Scientist: The starting design is a nanobody against the DnaK suppressor protein of Nonomuraea glycinis.

The target sequence is: MTEMSPSERATIHELLDADRKQTTARVAMLRSDLDEITSSSALTGADDEHDPEGSSTAFERAHAQSLLDQALNHLGELDEAVERLRDGSYGICVKCGNRIPVERLLILPAARTCVLCAPRRR

The starting nanobody is: QVQLQESGGGLVQPGGSLRLSCAASGDISDIQLKGWYRQSPGKQRELVATIRSDGLRNHVYSVKGRFTISRENAKNAWYLQMNSLKPEDTGVYYCHAFSEDYGPSWGQGTQVTVSS

Predicted starting complex, target first:
Amino acid sequence: MTEMSPSERATIHELLDADRKQTTARVAMLRSDLDEITSSSALTGADDEHDPEGSSTAFERAHAQSLLDQALNHLGELDEAVERLRDGSYGICVKCGNRIPVERLLILPAARTCVLCAPRRR
Amino acid sequence: QVQLQESGGGLVQPGGSLRLSCAASGDISDIQLKGWYRQSPGKQRELVATIRSDGLRNHVYSVKGRFTISRENAKNAWYLQMNSLKPEDTGVYYCHAFSEDYGPSWGQGTQVTVSS
Repeated sequence: MTEMSPSERATIHELLDADRKQTTARVAMLRSDLDEITSSSALTGADDEHDPEGSSTAFERAHAQSLLDQALNHLGELDEAVERLRDGSYGICVKCGNRIPVERLLILPAARTCVLCAPRRR
Repeated sequence: QVQLQESGGGLVQPGGSLRLSCAASGDISDIQLKGWYRQSPGKQRELVATIRSDGLRNHVYSVKGRFTISRENAKNAWYLQMNSLKPEDTGVYYCHAFSEDYGPSWGQGTQVTVSS
């Protein structure tokens, strides 16, 4: 596996752009969800010392916050991948320096490691 | 491994249509990327279209609006609908599958010829 073709490189750029748009929308949705949970808790918590739904609301908030953190981290990874396309370093494994197979980049355009350097799935 | 078999190629006039099919068998549970490549005479094999396991599709510029990749997950099959065919679309079309567990898999290729 040598260099990516122009058609493969263009495809990867389109994938990064699409993923960034989708992730930006997901961030906005998760922030709205968190705002709604916070507003609802303030209304119910002000009137009720024993709130059996309070522990359920806390779980929902923690879950939504975790998803938001993951989405924000993913946005950072996408921005870094676009920069690697611009500076010519894209597709080079940060651990071993070998080229990352194009197929892996078509699945995970923000990937920084080759299959051999990545943990095995399972 | 994964075994891939293309079908649906043939001879067609410019402006015509063909539908390519790829059937996958073997260890198919971990396919993460499905696609089509083609090789024109005297050129390197080039990407035509992909579909990821999450359903995201991509088509290279030269075929956008004319070719459409699709899939049937229940049959472990994917397709390339080729409309408005041009002589420059002539070549051997290969279905392609990729898994991080076992790498790329290729079909044997099916000839598409677009000629008056």

Numbering runs sequentially along each chain, with no antibody scheme. How does the design sit?

Colleague: It lies across a mostly helical surface. The binder's Q32 and L33 in CDR1, R52 in CDR2, and H96, F98 and E100 in CDR3 gather around the target's E103, R104, L106 and I107. Framework residues Y37, L47 and K64, with CDR2's L56 and N58, meet the target's helix bearing E8, T11, E14 and L15. All structures and binding changes here are computed from predicted interfaces, not measured.

Scientist: Is the L33K variant a stronger binder?

Colleague: No, it is predicted to be weaker. The binder's L33 rests against the target's E103, L106 and I107, and with lysine no reliable pose emerges. Lysine could in principle pair with that glutamate, but a charge probably suits the two greasy neighbors poorly.

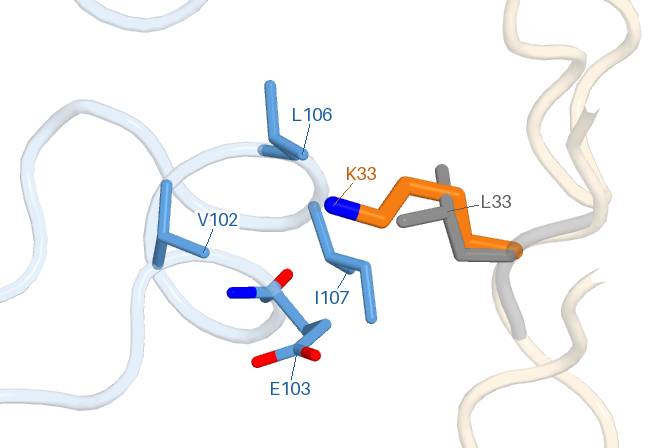
L33K laid onto the earlier pose beside the target's E103, L106 and I107, with the old side chain gray, the new one orange and target residues blue. Throughout, dashed lines are the polar contacts of just the one model drawn; the text counts only contacts that most of the models share.

Scientist: True or false: L56G, F98L and E100P together weaken binding.

Colleague: True, the predicted loss is large, and the placement becomes uncertain. In the starting design, L56 covers the target's L15, F98 lies against its E103, R104 and I107, and E100 forms a salt bridge with its R104. The substitutions remove a side chain, a ring and a charge at once, so the blame cannot be divided.

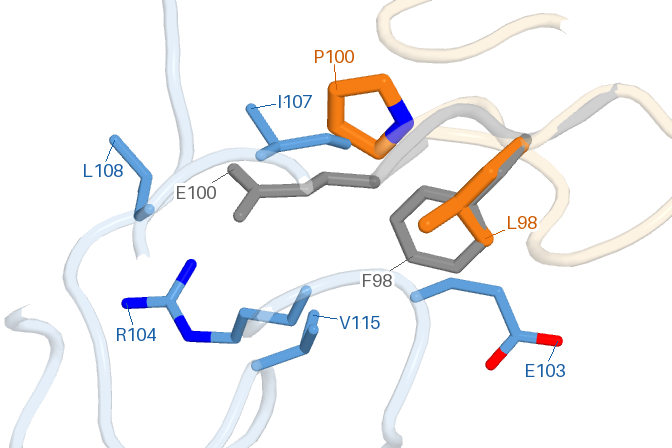
F98L and E100P laid onto the earlier pose, near the target's E103, R104, I107 and V115.

Scientist: Does N58A undermine what the starting design does well?

Colleague: No, the prediction is that it builds on it. The binder's N58 touches the target's T11 and hydrogen-bonds to its E14, whereas alanine meets its L15. Elsewhere, R52 gains a salt bridge to the target's D19 and Y37 loses its hydrogen bond to the target's E8, so the benefit may come from a small resettling of the interface. This becomes the working design.

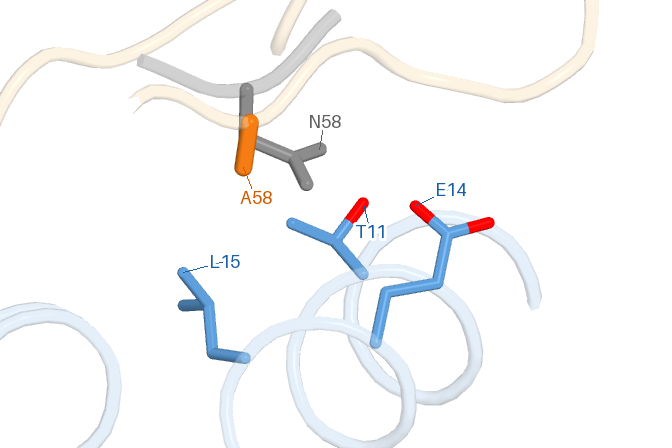
N58A beside the target's T11, E14 and L15.

Scientist: Is L56V a gain or a loss?

Colleague: Seemingly neither; the prediction is a wash. Leucine reaches the target's L15 and A18, while the shorter valine only grazes L15. Full coverage there appears dispensable, and the working design keeps leucine.

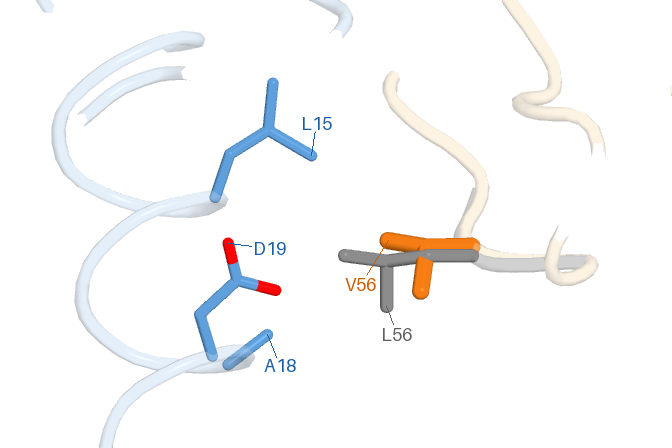
L56V near the target's L15, A18 and D19.

Scientist: Is the R52K variant worse at binding than the working design?

Colleague: Yes, it is predicted to be worse. Lysine keeps arginine's contact with the target's I107, including the backbone hydrogen bond, but loses the salt bridge to its D19. The binder's E100 also packs less against the target's R104. Keeping the positive charge is apparently not enough, perhaps because arginine's broad tip spans these partners better.

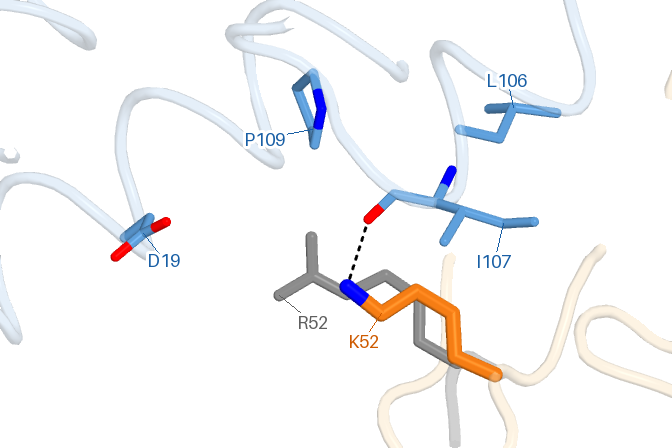
R52K among the target's D19, L106 and I107.

Scientist: Evaluate the combined effect of T50G, L56G and F98W on affinity.

Colleague: Predicted affinity decreases. Tryptophan extends phenylalanine's hold on the target's E103 and I107 to its P101, R104 and V115, and the binder gains hydrogen bonds to the target's E8 and E103. But neither CDR2 glycine keeps a steady contact, and R52 loses its bonds to the target's D19 and I107. The CDR2 losses may outweigh the gains, though tryptophan is not judged on its own.

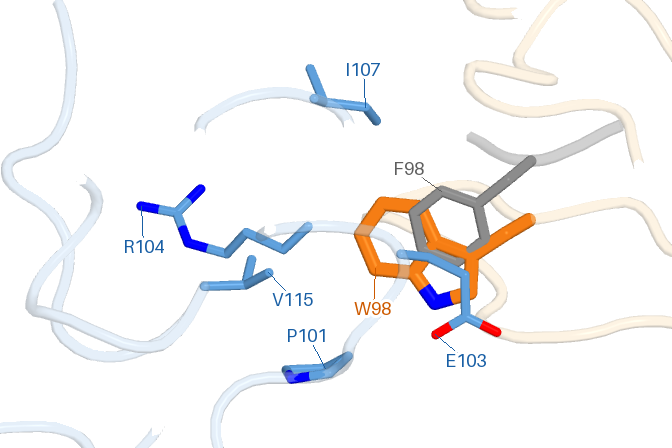
F98W among the target's P101, E103, R104, I107 and V115.

Scientist: Does a variant with L56F, A58N and F98L bind more strongly?

Colleague: No, it is predicted to bind far more weakly, without a dependable pose. It alters the binder's L56 and A58, both against the target's L15, and removes the ring over the target's E103 and I107. F98L has now appeared in two large losses, which is suggestive, but always with other substitutions.

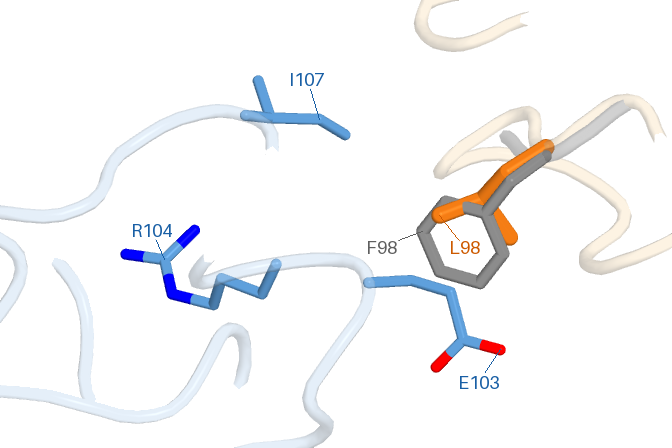
F98L laid onto the earlier pose, near the target's E103, R104 and I107.

Scientist: True or false: R52N makes a weaker binder.

Colleague: True, according to the prediction. Asparagine still hydrogen-bonds to the backbone of the target's I107, but gives up the packing against that residue and the salt bridge to its D19. As with lysine, the backbone bond does not seem to compensate. The working design still carries only N58A.

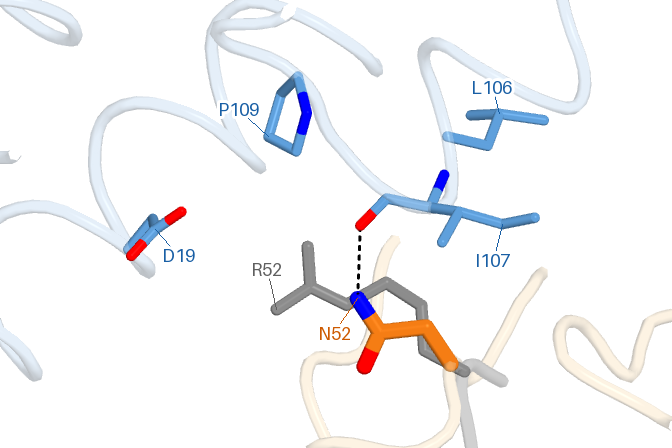
R52N near the target's D19, L106 and I107.

Scientist: Do R52T, F98Y and E100D together undermine the working design?

Colleague: No, they are predicted to improve it, and all three carry forward. Threonine gives up arginine's bonds and only brushes the target's L106 and I107. Tyrosine keeps the ring against the target's E103 and I107 and adds its P101, while aspartate preserves the salt bridge to its R104. The binder's Y37 and H96 regain hydrogen bonds to the target's E8 and E103, respectively. No single substitution can take the credit, but the D19 bridge is evidently not essential in this combination.

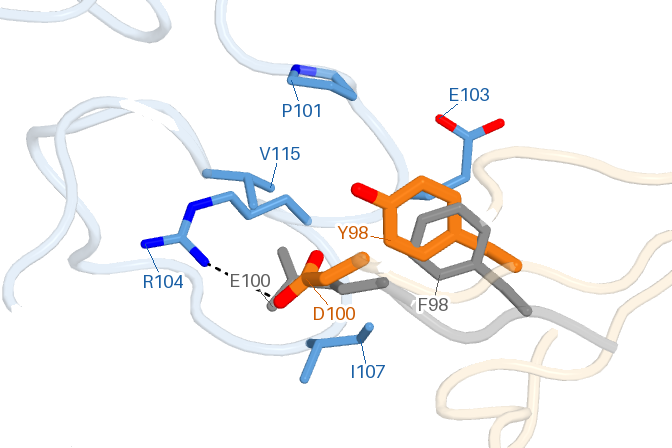
F98Y and E100D beside the target's P101, E103, R104, I107 and V115.

Scientist: Does T50K come out as a gain or a loss?

Colleague: Seemingly a large loss, with no trustworthy predicted pose. The binder's T50, in CDR2, makes only glancing contact with the target's L106. Lysine would bring a charge toward that leucine, plausibly shedding water without finding a partner.

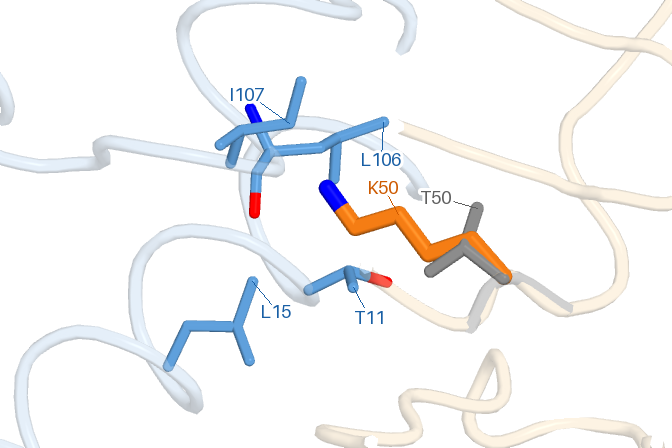
T50K laid onto the earlier pose, near the target's T11, L15 and L106.

Scientist: Is the Q32Y variant worse than the working design?

Colleague: Yes, far worse in the prediction, and its placement is unresolved. The binder's Q32 now just skims the target's I107, so lost contact hardly explains it. A bulky ring might crowd that edge or disturb CDR1.

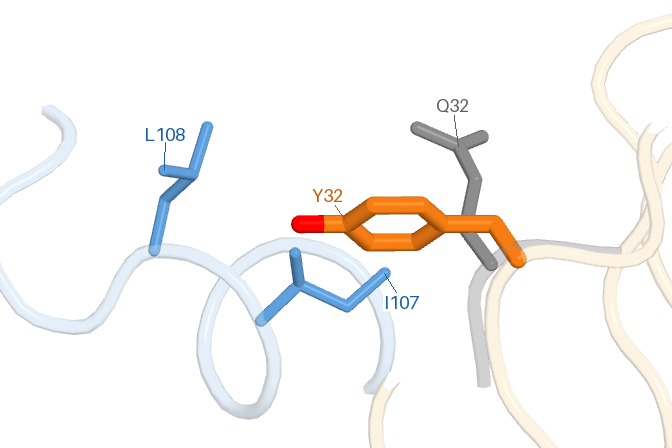
Q32Y laid onto the earlier pose, beside the target's I107 and L108.

Scientist: What does T50Y do to affinity?

Colleague: Predicted affinity increases. Where threonine scarcely reaches the target's L106, tyrosine lies against it and hydrogen-bonds to its backbone. The binder's T52 also settles onto the target's I107. Tyrosine likely suits this spot because it offers a nonpolar face for the leucine and a hydroxyl for the polar main chain. T50Y joins the working design.

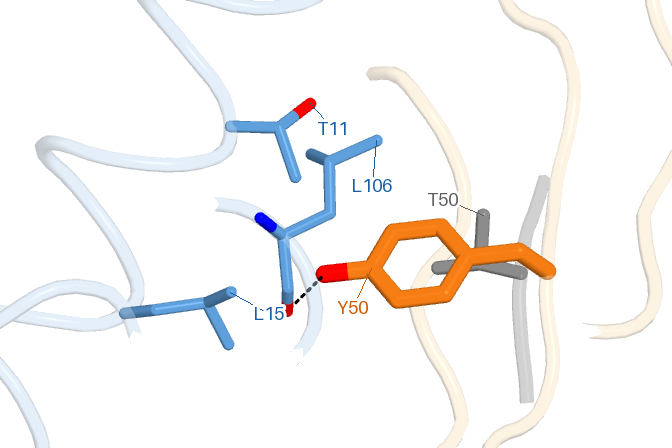
T50Y beside the target's T11, L15 and L106.

Scientist: Is the Y98Q variant a stronger binder?

Colleague: No, it is predicted to be much weaker, with no convincing pose. The binder's Y98 spreads over the target's P101, E103 and I107. Glutamine can hydrogen-bond but lacks that broad, rigid surface. This lone substitution is the clearest hint that the ring matters.

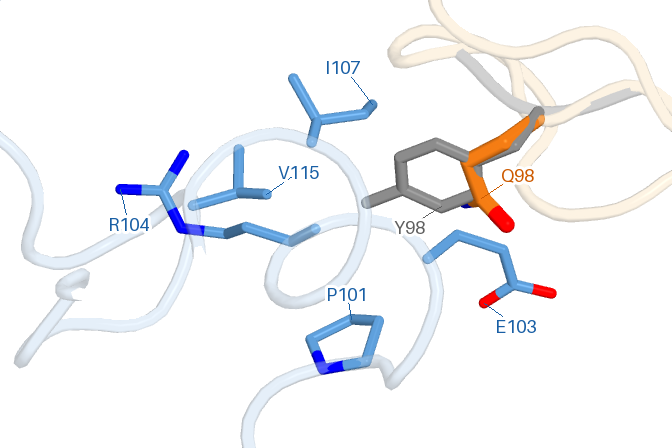
Y98Q laid onto the earlier pose, near the target's P101, E103 and I107.

Scientist: True or false: combining Y50W, T52I and H96R weakens binding.

Colleague: True, and the predicted drop is large. Tryptophan touches the target's T11, L15 and L106 but loses tyrosine's backbone hydrogen bond. Isoleucine stays on the target's I107, and arginine replaces histidine's hydrogen bond and packing at its E103 with a salt bridge. The binder's R57 gains a bond to the target's I107 backbone, yet L56 leaves the target's L15 and K64 loses its bridge to the target's E14. The added bulk may shift the binder off that helix, though the culprit is not isolated.

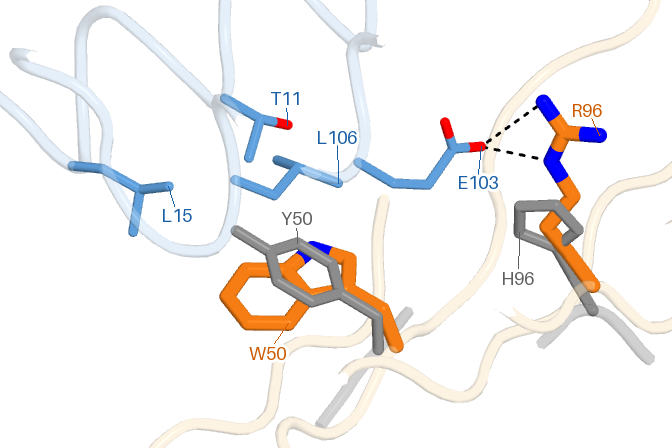
Y50W and H96R near the target's T11, L15, E103 and L106.

Scientist: Do Y50A, T52D and D100Y undermine the working design?

Colleague: Yes, severely by prediction, and no pose can be trusted. Together they remove the ring on the target's L106, put a charge by its I107 and take away the acid paired with its R104. Any of these could contribute.

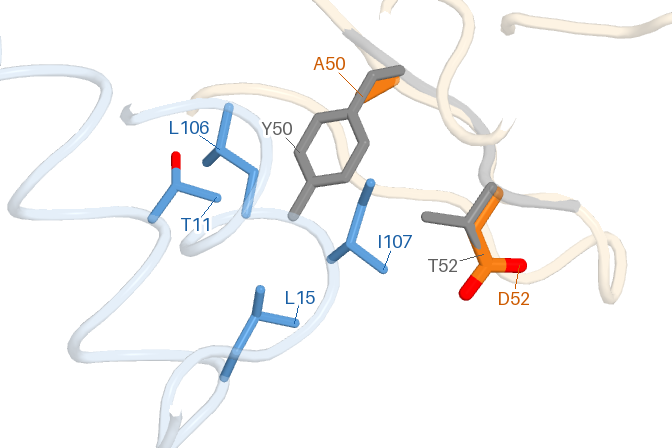
Y50A and T52D laid onto the earlier pose, near the target's L106 and I107.

Scientist: Is Y50E a gain or a loss?

Colleague: Seemingly a heavy loss, again without a settled predicted pose. Glutamate lacks tyrosine's ring and ordinarily cannot donate a hydrogen bond to the target's L106 backbone. Since lysine also fares badly here, the site appears to dislike charge of either sign.

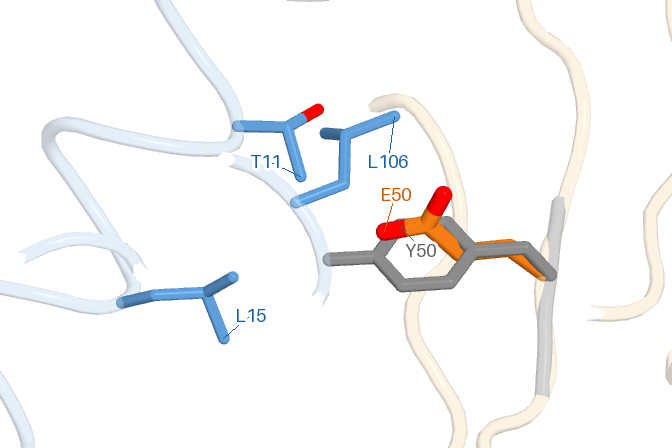
Y50E laid onto the earlier pose, near the target's T11, L15 and L106.

Scientist: Is the D100W variant worse at binding?

Colleague: Yes, it is predicted to be worse. Tryptophan spreads across the target's R104, I107, L108 and V115, but sacrifices aspartate's salt bridge with that arginine. The charge pair seems more valuable than the extra surface, and aspartate stays.

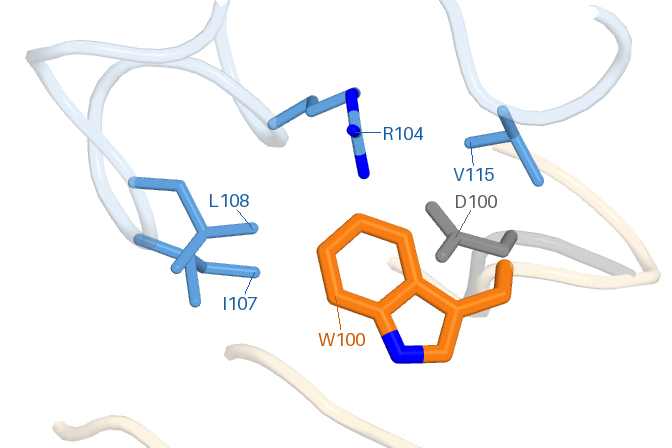
D100W among the target's R104, I107, L108 and V115.

Scientist: Evaluate the effect of Y50T, L56I and A58N on affinity.

Colleague: Computed affinity decreases. Threonine drops the backbone bond and most of the contact with the target's L106, isoleucine loses steady contact with its L15, and asparagine leans on its T11. The binder's T52 also slips off the target's I107. Two of these substitutions reverse earlier gains, which fits the loss without showing what isoleucine costs.

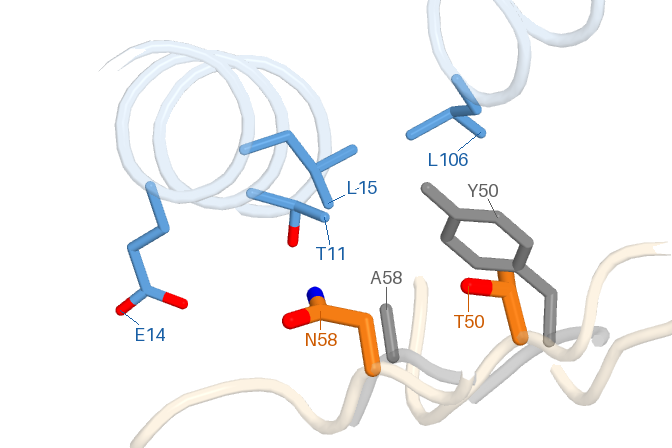
Y50T and A58N near the target's T11, E14, L15 and L106.

Scientist: Is the A58Q variant a stronger binder?

Colleague: No, it is predicted to bind about as well. Alanine now only skims the target's T11, while glutamine reaches its L15. The binder's L47 gains contact with the target's L106, but T52 and L56 lose theirs with the target's I107 and L15. These trades seem to cancel, so position 58 need not be small. Alanine stays.

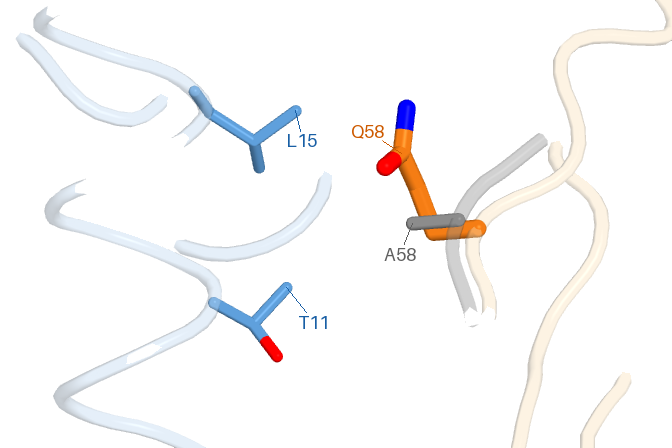
A58Q beside the target's T11 and L15.

Scientist: Which design is best overall?

Colleague: The working design with T50Y, R52T, N58A, F98Y and E100D. It is predicted to bind far better than the start, and its modelled interface is confident.

Its sequence is: QVQLQESGGGLVQPGGSLRLSCAASGDISDIQLKGWYRQSPGKQRELVAYITSDGLRAHVYSVKGRFTISRENAKNAWYLQMNSLKPEDTGVYYCHAYSDDYGPSWGQGTQVTVSS

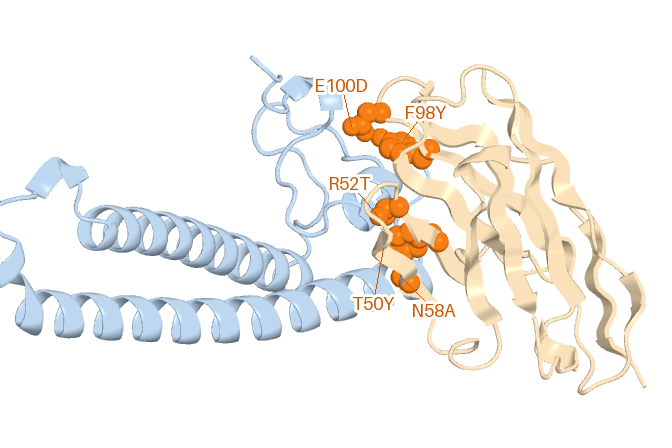
The final complex, with the target pale blue, the binder pale orange and the side chains that differ from the start as orange spheres.

Scientist: What does this target want from a binder?

Colleague: The predictions favor covering the target's L106 and I107 with uncharged side chains, with polar partners around them. On the binder, that means leucine at 33, tyrosine at 50 to both pack and bond to the backbone, and an aromatic ring at 98. An acid at 100 pairs with the target's R104, and H96 bonds to its E103. The framework's Y37, L47 and K64 hold the target's helix from S7 to E14, although they are never varied.

There is some latitude at binder position 56 for valine and at 58 for glutamine, while threonine at 52 is supported only alongside the CDR3 substitutions. The predictions argue against lysine at 33, either charge at 50, tyrosine at 32, losing the ring at 98, and trading the acid at 100 for bulk.